The target is fibroleukin-like protein from Scomber: MEQHGGGWTVLQNRQDGSVSFNRTWAQYRAGFGELDGEFWLGNDMINLLTRDREMMLFVELVDFEGGMGYAQYDHFRVSSERLRYKLSVRGYSGTAGDSFTYSRSYDHNNRWFTTPDRDHDRYPSGNCGAYYSSGWWFDACMAANLNGRYYTGRYKGIRDGIFWGTWHNISTEYYPTNDRQSFKSVRMMIRPKGFTP

The starting binder is a nanobody, numbered sequentially along its chain: DVQLQESGGGSVQAGGSLTLSCTASGLSARYTRMGWYRQAPGKERELIATITSRGYANYKDSVQGRFIITRDNTGDNTKSTVTLQMNRLKPEDTAVYYCNTFDALYMVKTWGQGTRVTVSS

Structure prediction before any mutation:
């Protein structure tokens, strides 16, 4: 990848809703979608890439109202399947706010990966992955979910869209209308710490 | 620098079996996902099976349960052979089958030349 000084590996891309992210544990493990469109690289490969090298994470966000922003983390690692693909993320900087570690109630750091068919979240009576139709590092349940359902513009109901709580102002809700926003495009990218072009 | 050699293919009657093979060399197998695509006449190329360097397979619904992808990494991770066992073949499986590698470290795809499979009713 030549963007942002080059050397990026893309882990995830959302752009048009052409690929379902309502997938099983095995599909999230192996990866799905097409590399020239929407895709998830695969938890197995993400583990290998982040195990073998010190990686930073860069998240690009574009909404349907022309808003553009990013979140950067100086440390990004995903553990092995035996350790349930646990997320380790720290060293936030950026314009979008830190939704990985939003609050004590919504903290994705050190959480295991959950899919609709494999419940590892901290929600005692349900499966966040089934409820939000996606695979993610759910807490109980989330302040961020970049693997949510692709909506073209606004939507109503639960926050099952592509969601970044500090962007979507999770603290104030859309009280009068329940009129939620999603993202037009999202990309998650990693690069070795200390990379020089 | 990745070089692919495909083999197998040919014609069979419906209900028959075929095995495709693809050997990739000049790669770093650890970071390389391999798979098979196919393209029927007049159709877009479609992904049918993938396999990671650790052997985790994923399949398109239309071939799940009939096709089996396996992978063997050799030569200190500079060579990989992927095999597609195709069972209970149907006429709609008729296509050119392409081996594919994806190097996640460099974000580079490499394609084989294609292997024709014909399934007669």
């Amino acid at each position: 990848m030549e963007q942002h000084g080059g050397g990026w590996t893309v882990l995830q891309n959302r752009q048009d809703g052409s690929v379902s992210f309502n997938r099983t544990w095995a599909q999230y493990r192996a990866g799905f979608g097409e590399l020239d469109g929407e895709f998830w690289l695969g938890n197995d490969m993400i583990n290998l890439l982040t195990r073998d090298r010190e990686m930073m994470l860069f998240v690009e966000l574009v909404d349907f109202e022309g808003g553009m922003g990013y979140a950067q983390y100086d440390h990004f690692r995903v553990s092995s399947e035996r350790l349930r693909y646990k997320l380790s993320v720290r060293g936030y900087s950026g314009t979008a706010g830190d939704s990985f570690t939003y609050s004590r109630s919504y903290d994705h750091n050190n959480r295991w990966f959950t899919t609709p068919d494999r419940d590892h979240d901290r929600y005692p009576s349900g499966n966040c992955g089934a409820y939000y139709s996606s695979g993610w590092w759910f807490d109980a349940c989330m302040a961020a979910n970049l693997n949510g359902r692709y909506y073209t513009g606004r939507y109503k109901g639960i926050r099952d869209g592509i969601f970044w709580g500090t962007w979507h102002n999770i603290s104030t809700e859309y009280y009068p209308t329940n009129d939620r926003q999603s993202f037009k495009s999202v990309r998650m990218m990693i690069r070795p710490k200390g990379f020089t072009p | 620098d990745v070089q692919l050699q495909e083999s197998g293919g040919g014609s069979v009657q419906a209900g028959g079996s075929l095995t495709l093979s693809c050997t990739a060399s000049g790669l770093s197998a650890r970071y390389t996902r391999m798979g098979w695509y196919r393209q029927a006449p007049g159709k877009e190329r479609e992904l049918i099976a993938t396999i990671t360097s650790r052997g985790y397979a994923n399949y398109k619904d239309s071939v799940q349960g009939r096709f089996i992808i396996t992978r063997d990494n050799t030569g200190d991770n500079t060579k990989s052979t992927v095999t597609l066992q195709m069972n209970r073949l149907k006429p709609e499986d008729t296509a050119v089958y392409y081996c594919n590698t994806f190097d996640a470290l460099y974000m580079v795809k490499t394609w084989g030349q294609g292997t024709r499979v014909t399934v007669s009713s």

All structures and binding changes described here are computed predictions, not measurements.

The first candidate is R54K + A104M. Binder R54 forms a salt bridge with target D44, hydrogen-bonds to N47 and rests against D44 and L48, while binder A104 touches target M45 and bonds through its backbone to T9. The pair is expected to lower affinity, so the starting sequence remains the working design. K54 keeps only the salt bridge, and M104 trades the backbone bond for contact with target L41. Binder R30 and Y31 also release target D52. Thinner packing at position 54 may contribute to the loss.

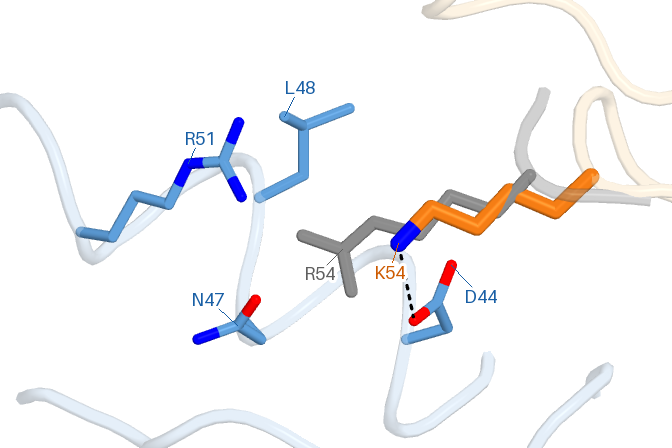
R54K beside target D44, N47, L48 and R51, with the old side chain gray, the new one orange and target residues blue. Only one of the repeated predictions is pictured each time, with dashes for its possible hydrogen bonds; a bond that most other predictions lack is treated as absent in the text.

In R30S + R33K + R54K + L105F, lysine again replaces R54. Binder R30 pairs with target D52, R33 bonds to the backbone of target L41, and L105 only grazes the target. Introduced into the working design, the set produces a large predicted loss in binding. No reliable pose emerges, so contacts cannot identify the cause.

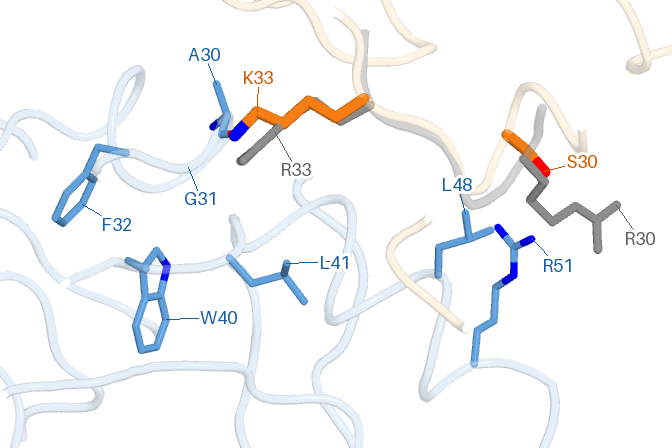
R33K and R30S near target A30, L41, L48 and R51.

A57T + M107Q changes an alanine that skims target A30 and a methionine lying against target T9 and V10. The pair appears to favor binding in the prediction and enters the working design. Q107 keeps the methionine's contacts, reaches target L35 and hydrogen-bonds to the V10 backbone. Binder L105 gains target L49, while A104 loses its bond to target T9. An amide that both packs and satisfies a backbone group is a plausible benefit, though it is not separated from T57, which makes no lasting contact.

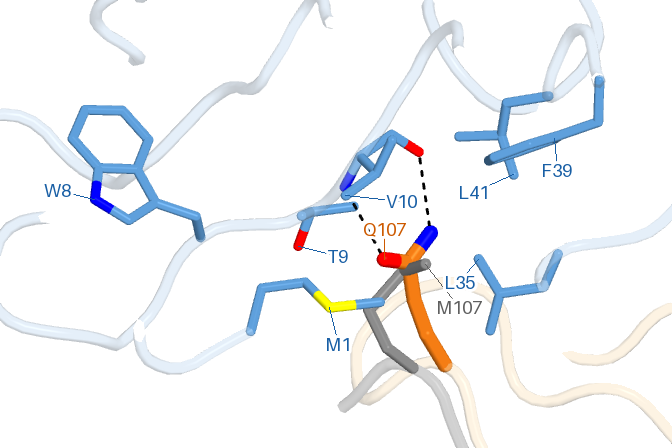
M107Q with target T9, V10 and L35.

Next comes Y56T + N58D. Binder Y56 lies against target R29 and D44 and hydrogen-bonds to E81, whereas binder N58 only brushes the surface around target A30. The predicted binding outcome is a large loss. The candidate cannot be placed reliably, but threonine is probably too short to cover the same surface as the ring.

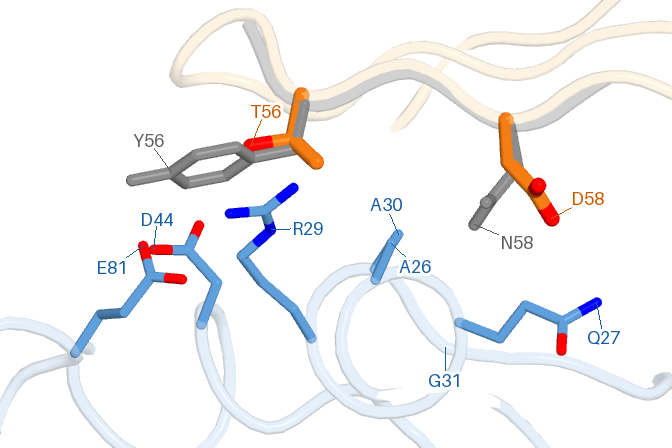
Y56T + N58D laid onto the working design's pose, near target R29, A30, D44 and E81.

R54F + Y56D + A104S + Q107R replaces the arginine and tyrosine at target D44, the alanine at target M45 and the glutamine bonded to target V10. Predicted affinity goes down sharply, and there is no dependable pose to inspect. An aspartate near target D44 and E81 could be repelled, although any of the substitutions may contribute.

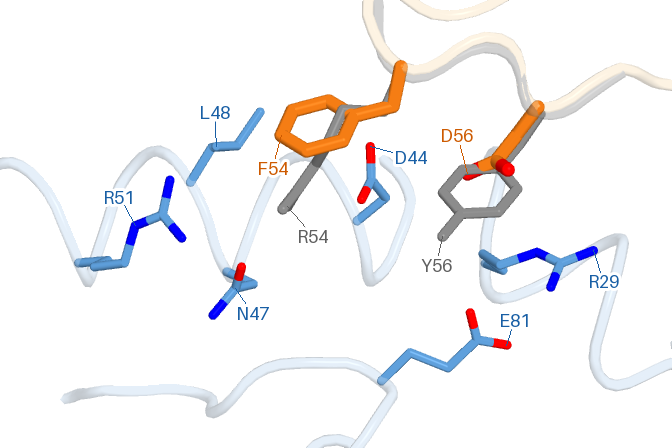
R54F and Y56D laid onto the working design's pose, near target R29, D44, L48 and E81.

In S28R + R30E + R54L + Q107M, binder S28 has no regular partner, while R30, R54 and Q107 make polar links to target D52, D44 and V10, respectively. The combination is expected to lower affinity greatly. R28 stays free, E30 touches target L48, L54 keeps only packing against target D44, and M107 packs without the backbone bond. The polar links given up may explain the loss, but their shares cannot be separated.

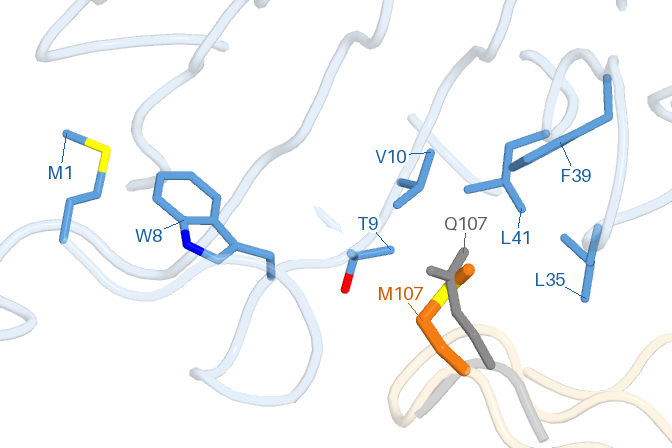
Q107M with target T9, V10 and L35.

Y31S + N58P removes a tyrosine that covers target M45 and L49 and bonds to D52, along with the lightly engaged binder N58. In the working design, it produces a large loss in modelled binding. S31 merely grazes target M45 and L48, and P58 grazes target A30. Serine probably leaves the hydrophobic patch uncovered, and proline may also strain the binder's backbone.

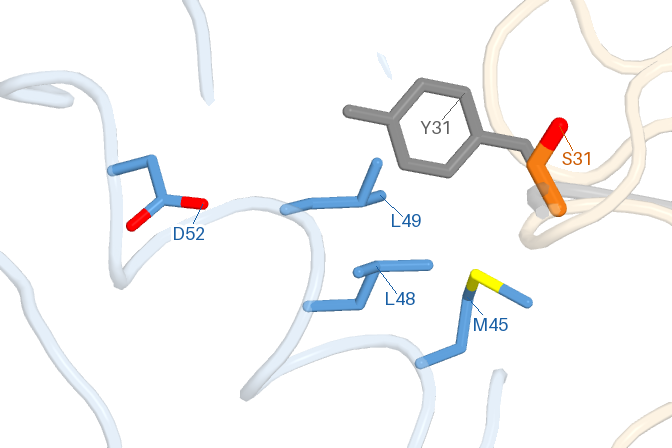
Y31S with target M45, L48, L49 and D52.

Y31R + R54Y changes the same tyrosine and the arginine that engages target D44, N47 and L48. Taken together, they are predicted to disfavor binding. R31 retains only target M45, Y54 retains only packing against target D44, and binder F102 loses target L41. Both new side chains are large, but they seem to cover the target's leucines less well.

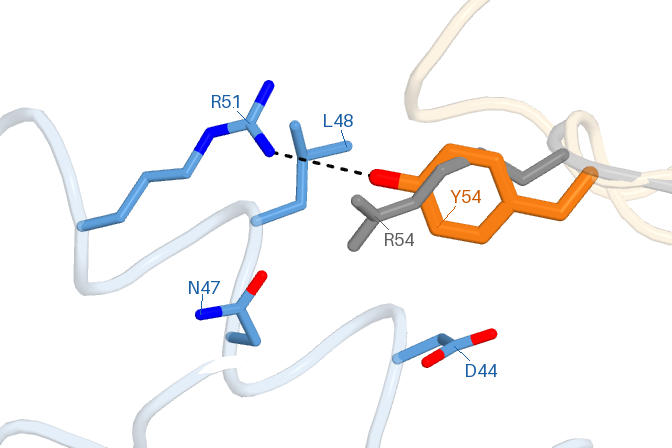
R54Y with target D44, N47, L48 and R51.

R33I + R54F replaces binder R33, which bonds to the backbone of target A30 and L41, and binder R54, which pairs with target D44 but sits near the like-charged R51. The computed binding outcome is a gain, and both substitutions are carried forward. F54 spreads across target D44, M45 and L48, while I33 makes only glancing contact. Binder R30 and Y31 now reach target L48 and Y56 bonds to target D44, though binder Y37, T52 and F102 give up contacts. Hydrophobic coverage of this helix, with less charge repulsion, plausibly outweighs the lost polar bonds.

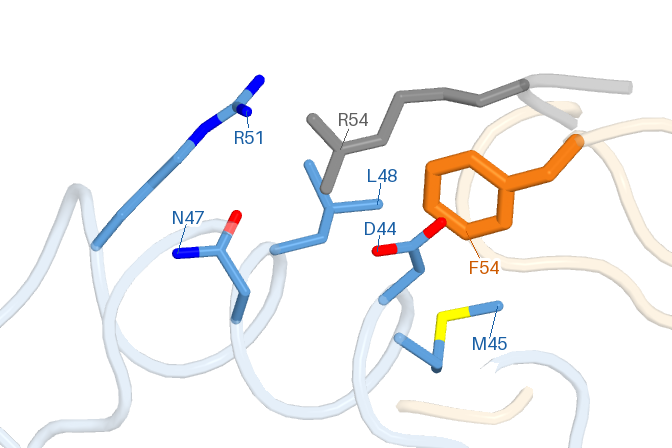
R54F with target D44, M45, L48 and R51.

F54L + Y56E exchanges that phenylalanine and the tyrosine now lying across target R29, A30 and D44. Predicted affinity falls steeply. The pose shifts, L54 holds only target L48, and binder K109 loses a salt bridge to target D36. E56 sits close to target D44, so repulsion between carboxylates probably compounds the loss of aromatic packing.

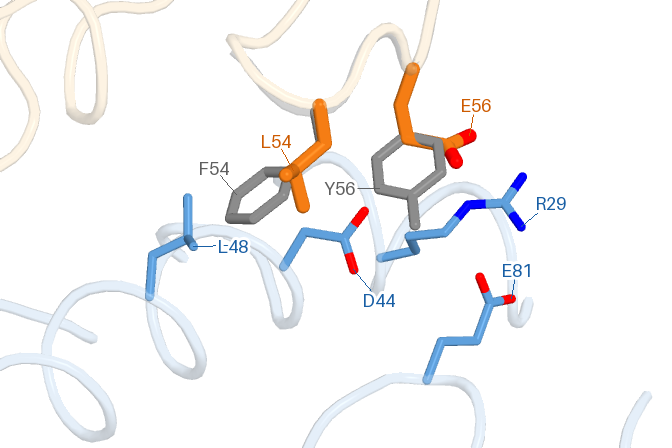
Y56E and F54L near target R29, D44, L48 and E81, with the old binder laid onto the new pose.

In I33S + S53R + F54L + N58L, binder I33 and S53 are at the fringe of target M45, F54 covers that same helix, and N58 bonds to the backbone of target G31. The set is expected to weaken affinity severely. No trustworthy pose results, so blaming the lost ring or backbone bond would be conjecture.

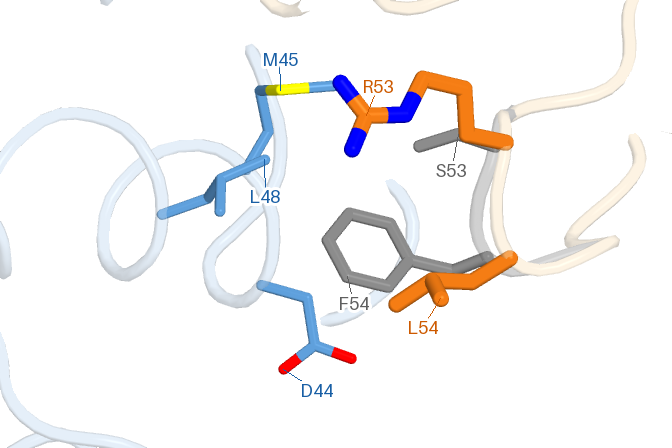
F54L and S53R laid onto the working design's pose, near target D44, M45 and L48.

Y56F + K109N removes the hydroxyl from the tyrosine bonded to target D44 and replaces the lysine paired with target D36. Introduced into the working design, it produces a large predicted loss in binding. F56 still touches target R29 and A30 but leaves D44, and N109 finds no stable partner. Binder R30 and Y31 regain target D52 without rescuing the candidate, which suggests that target D44, D36 or both matter more.

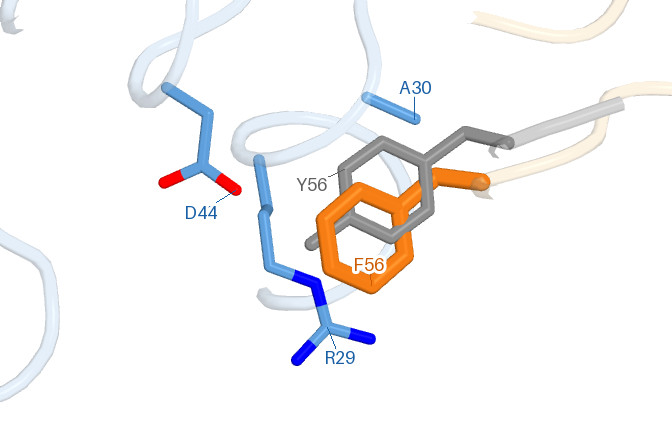
Y56F with target R29, A30 and D44.

R30E + D103N + Y106T + K109H also changes the lysine at target D36. Binder R30 rests on target L48 near the positive R51, while binder D103 and Y106 have no consistent contacts. As a group, these appear to favor modelled binding, and all join the working design. E30 keeps target L48, H109 both packs against and hydrogen-bonds to target D36, and binder I33 settles against target L35. N103 and T106 remain unengaged. Relief of repulsion at position 30 and a closer fit at 109 are both plausible causes.

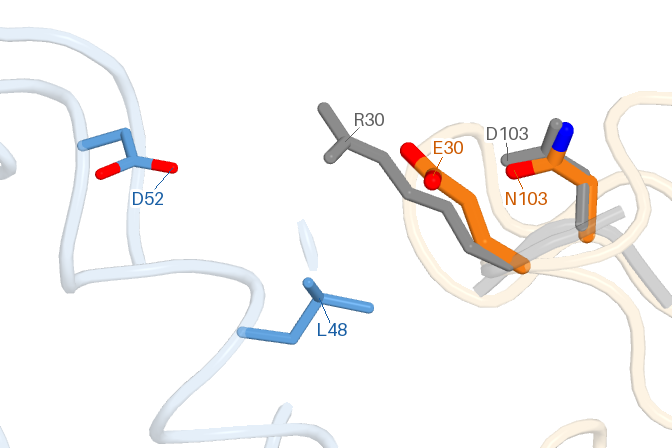
R30E and D103N, shown with target L48 and D52.

F54K + Y56I replaces the rings that meet at target D44 and extend to M45 and L48 on one side and R29 and A30 on the other. The predicted binding outcome is a heavy loss. K54 makes no sustained contact, and I56 touches only target A30. A positive charge offered to this acidic site seems a poor replacement for aromatic coverage.

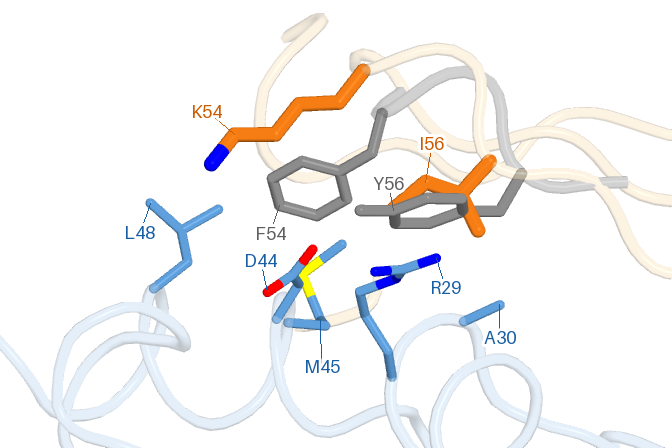
Y56I and F54K with target R29, A30, D44, M45 and L48.

T52N + V108I alters a threonine that skims target A30 and a valine with no regular target partner. Predicted affinity stays about the same, and neither is adopted. N52 skims the same alanine and I108 stays unengaged, consistent with both positions being peripheral.

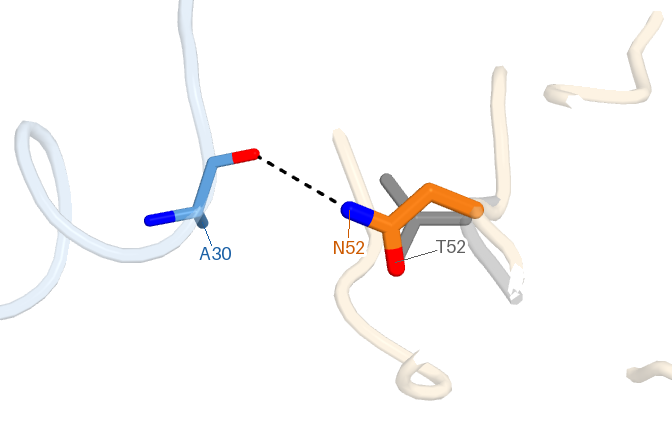
T52N beside target A30.

S28T + M34L changes CDR1 residues that make no persistent contact with the target. It is expected to leave affinity essentially intact, and the working design is unchanged. Neither new side chain engages the target, which probably explains why these conservative substitutions are tolerated.

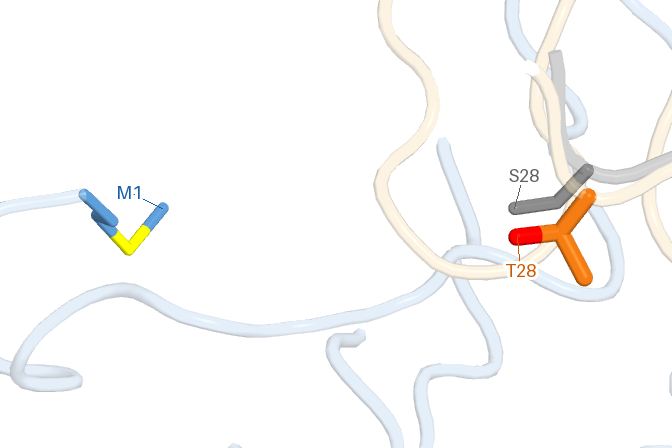
S28T, shown with target M1.

G26D + I33F replaces a glycine without a target partner and the isoleucine resting on target L35. In the working design, the pair produces a predicted loss in binding. D26 stays unengaged, while F33 leaves target L35 for L41 and M45. The ring may fit less well than isoleucine, or losing glycine may disturb the loop; the contacts do not settle which.

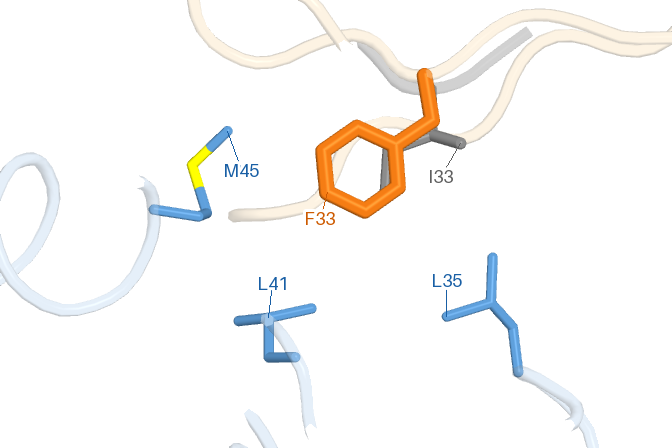
I33F with target L35, L41 and M45.

The best design overall carries R30E + R33I + R54F + A57T + D103N + Y106T + M107Q + K109H. It has a confidently modelled interface and is predicted to bind far better than the start.

Its sequence is: DVQLQESGGGSVQAGGSLTLSCTASGLSAEYTIMGWYRQAPGKERELIATITSFGYTNYKDSVQGRFIITRDNTGDNTKSTVTLQMNRLKPEDTAVYYCNTFNALTQVHTWGQGTRVTVSS

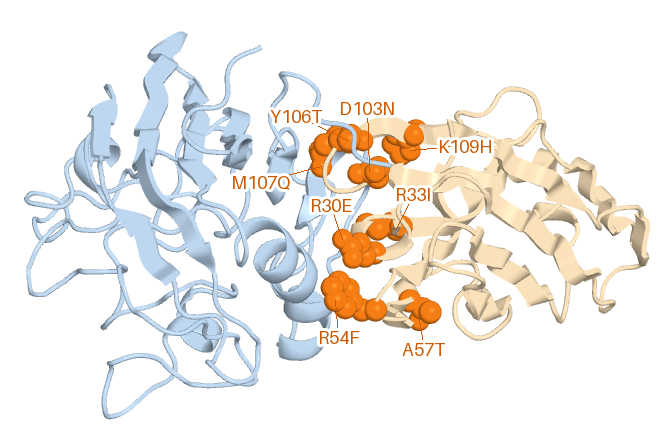
The final complex, with the target pale blue, the binder pale orange and side chains that differ from the start as orange spheres.

The predictions favor a binder that covers the target's helical surface with aromatic side chains: Y31 on target L48 and L49, F54 across target D44, M45 and L48, and Y56 on target R29 and A30 with a hydrogen bond to D44. Hydrophobic support comes from binder I33 and F102 at target L35, A104 at target L41 and M45, and L105 at target L49. Polar side chains are favored where they have a specific partner: N58 and Q107 at the backbones of target G31 and V10, and H109 at target D36. At binder position 30, glutamate keeps the packing without placing a positive charge beside target R51.

Candidates fare worse in the predictions when they remove the ring at 31, put lysine, leucine or tyrosine at 54, or replace Y56, whether with an acid, a smaller residue or even phenylalanine. The conservative changes tried at 28, 34, 52 and 108 make little difference. Because every candidate combines substitutions, these preferences for individual positions remain inferences.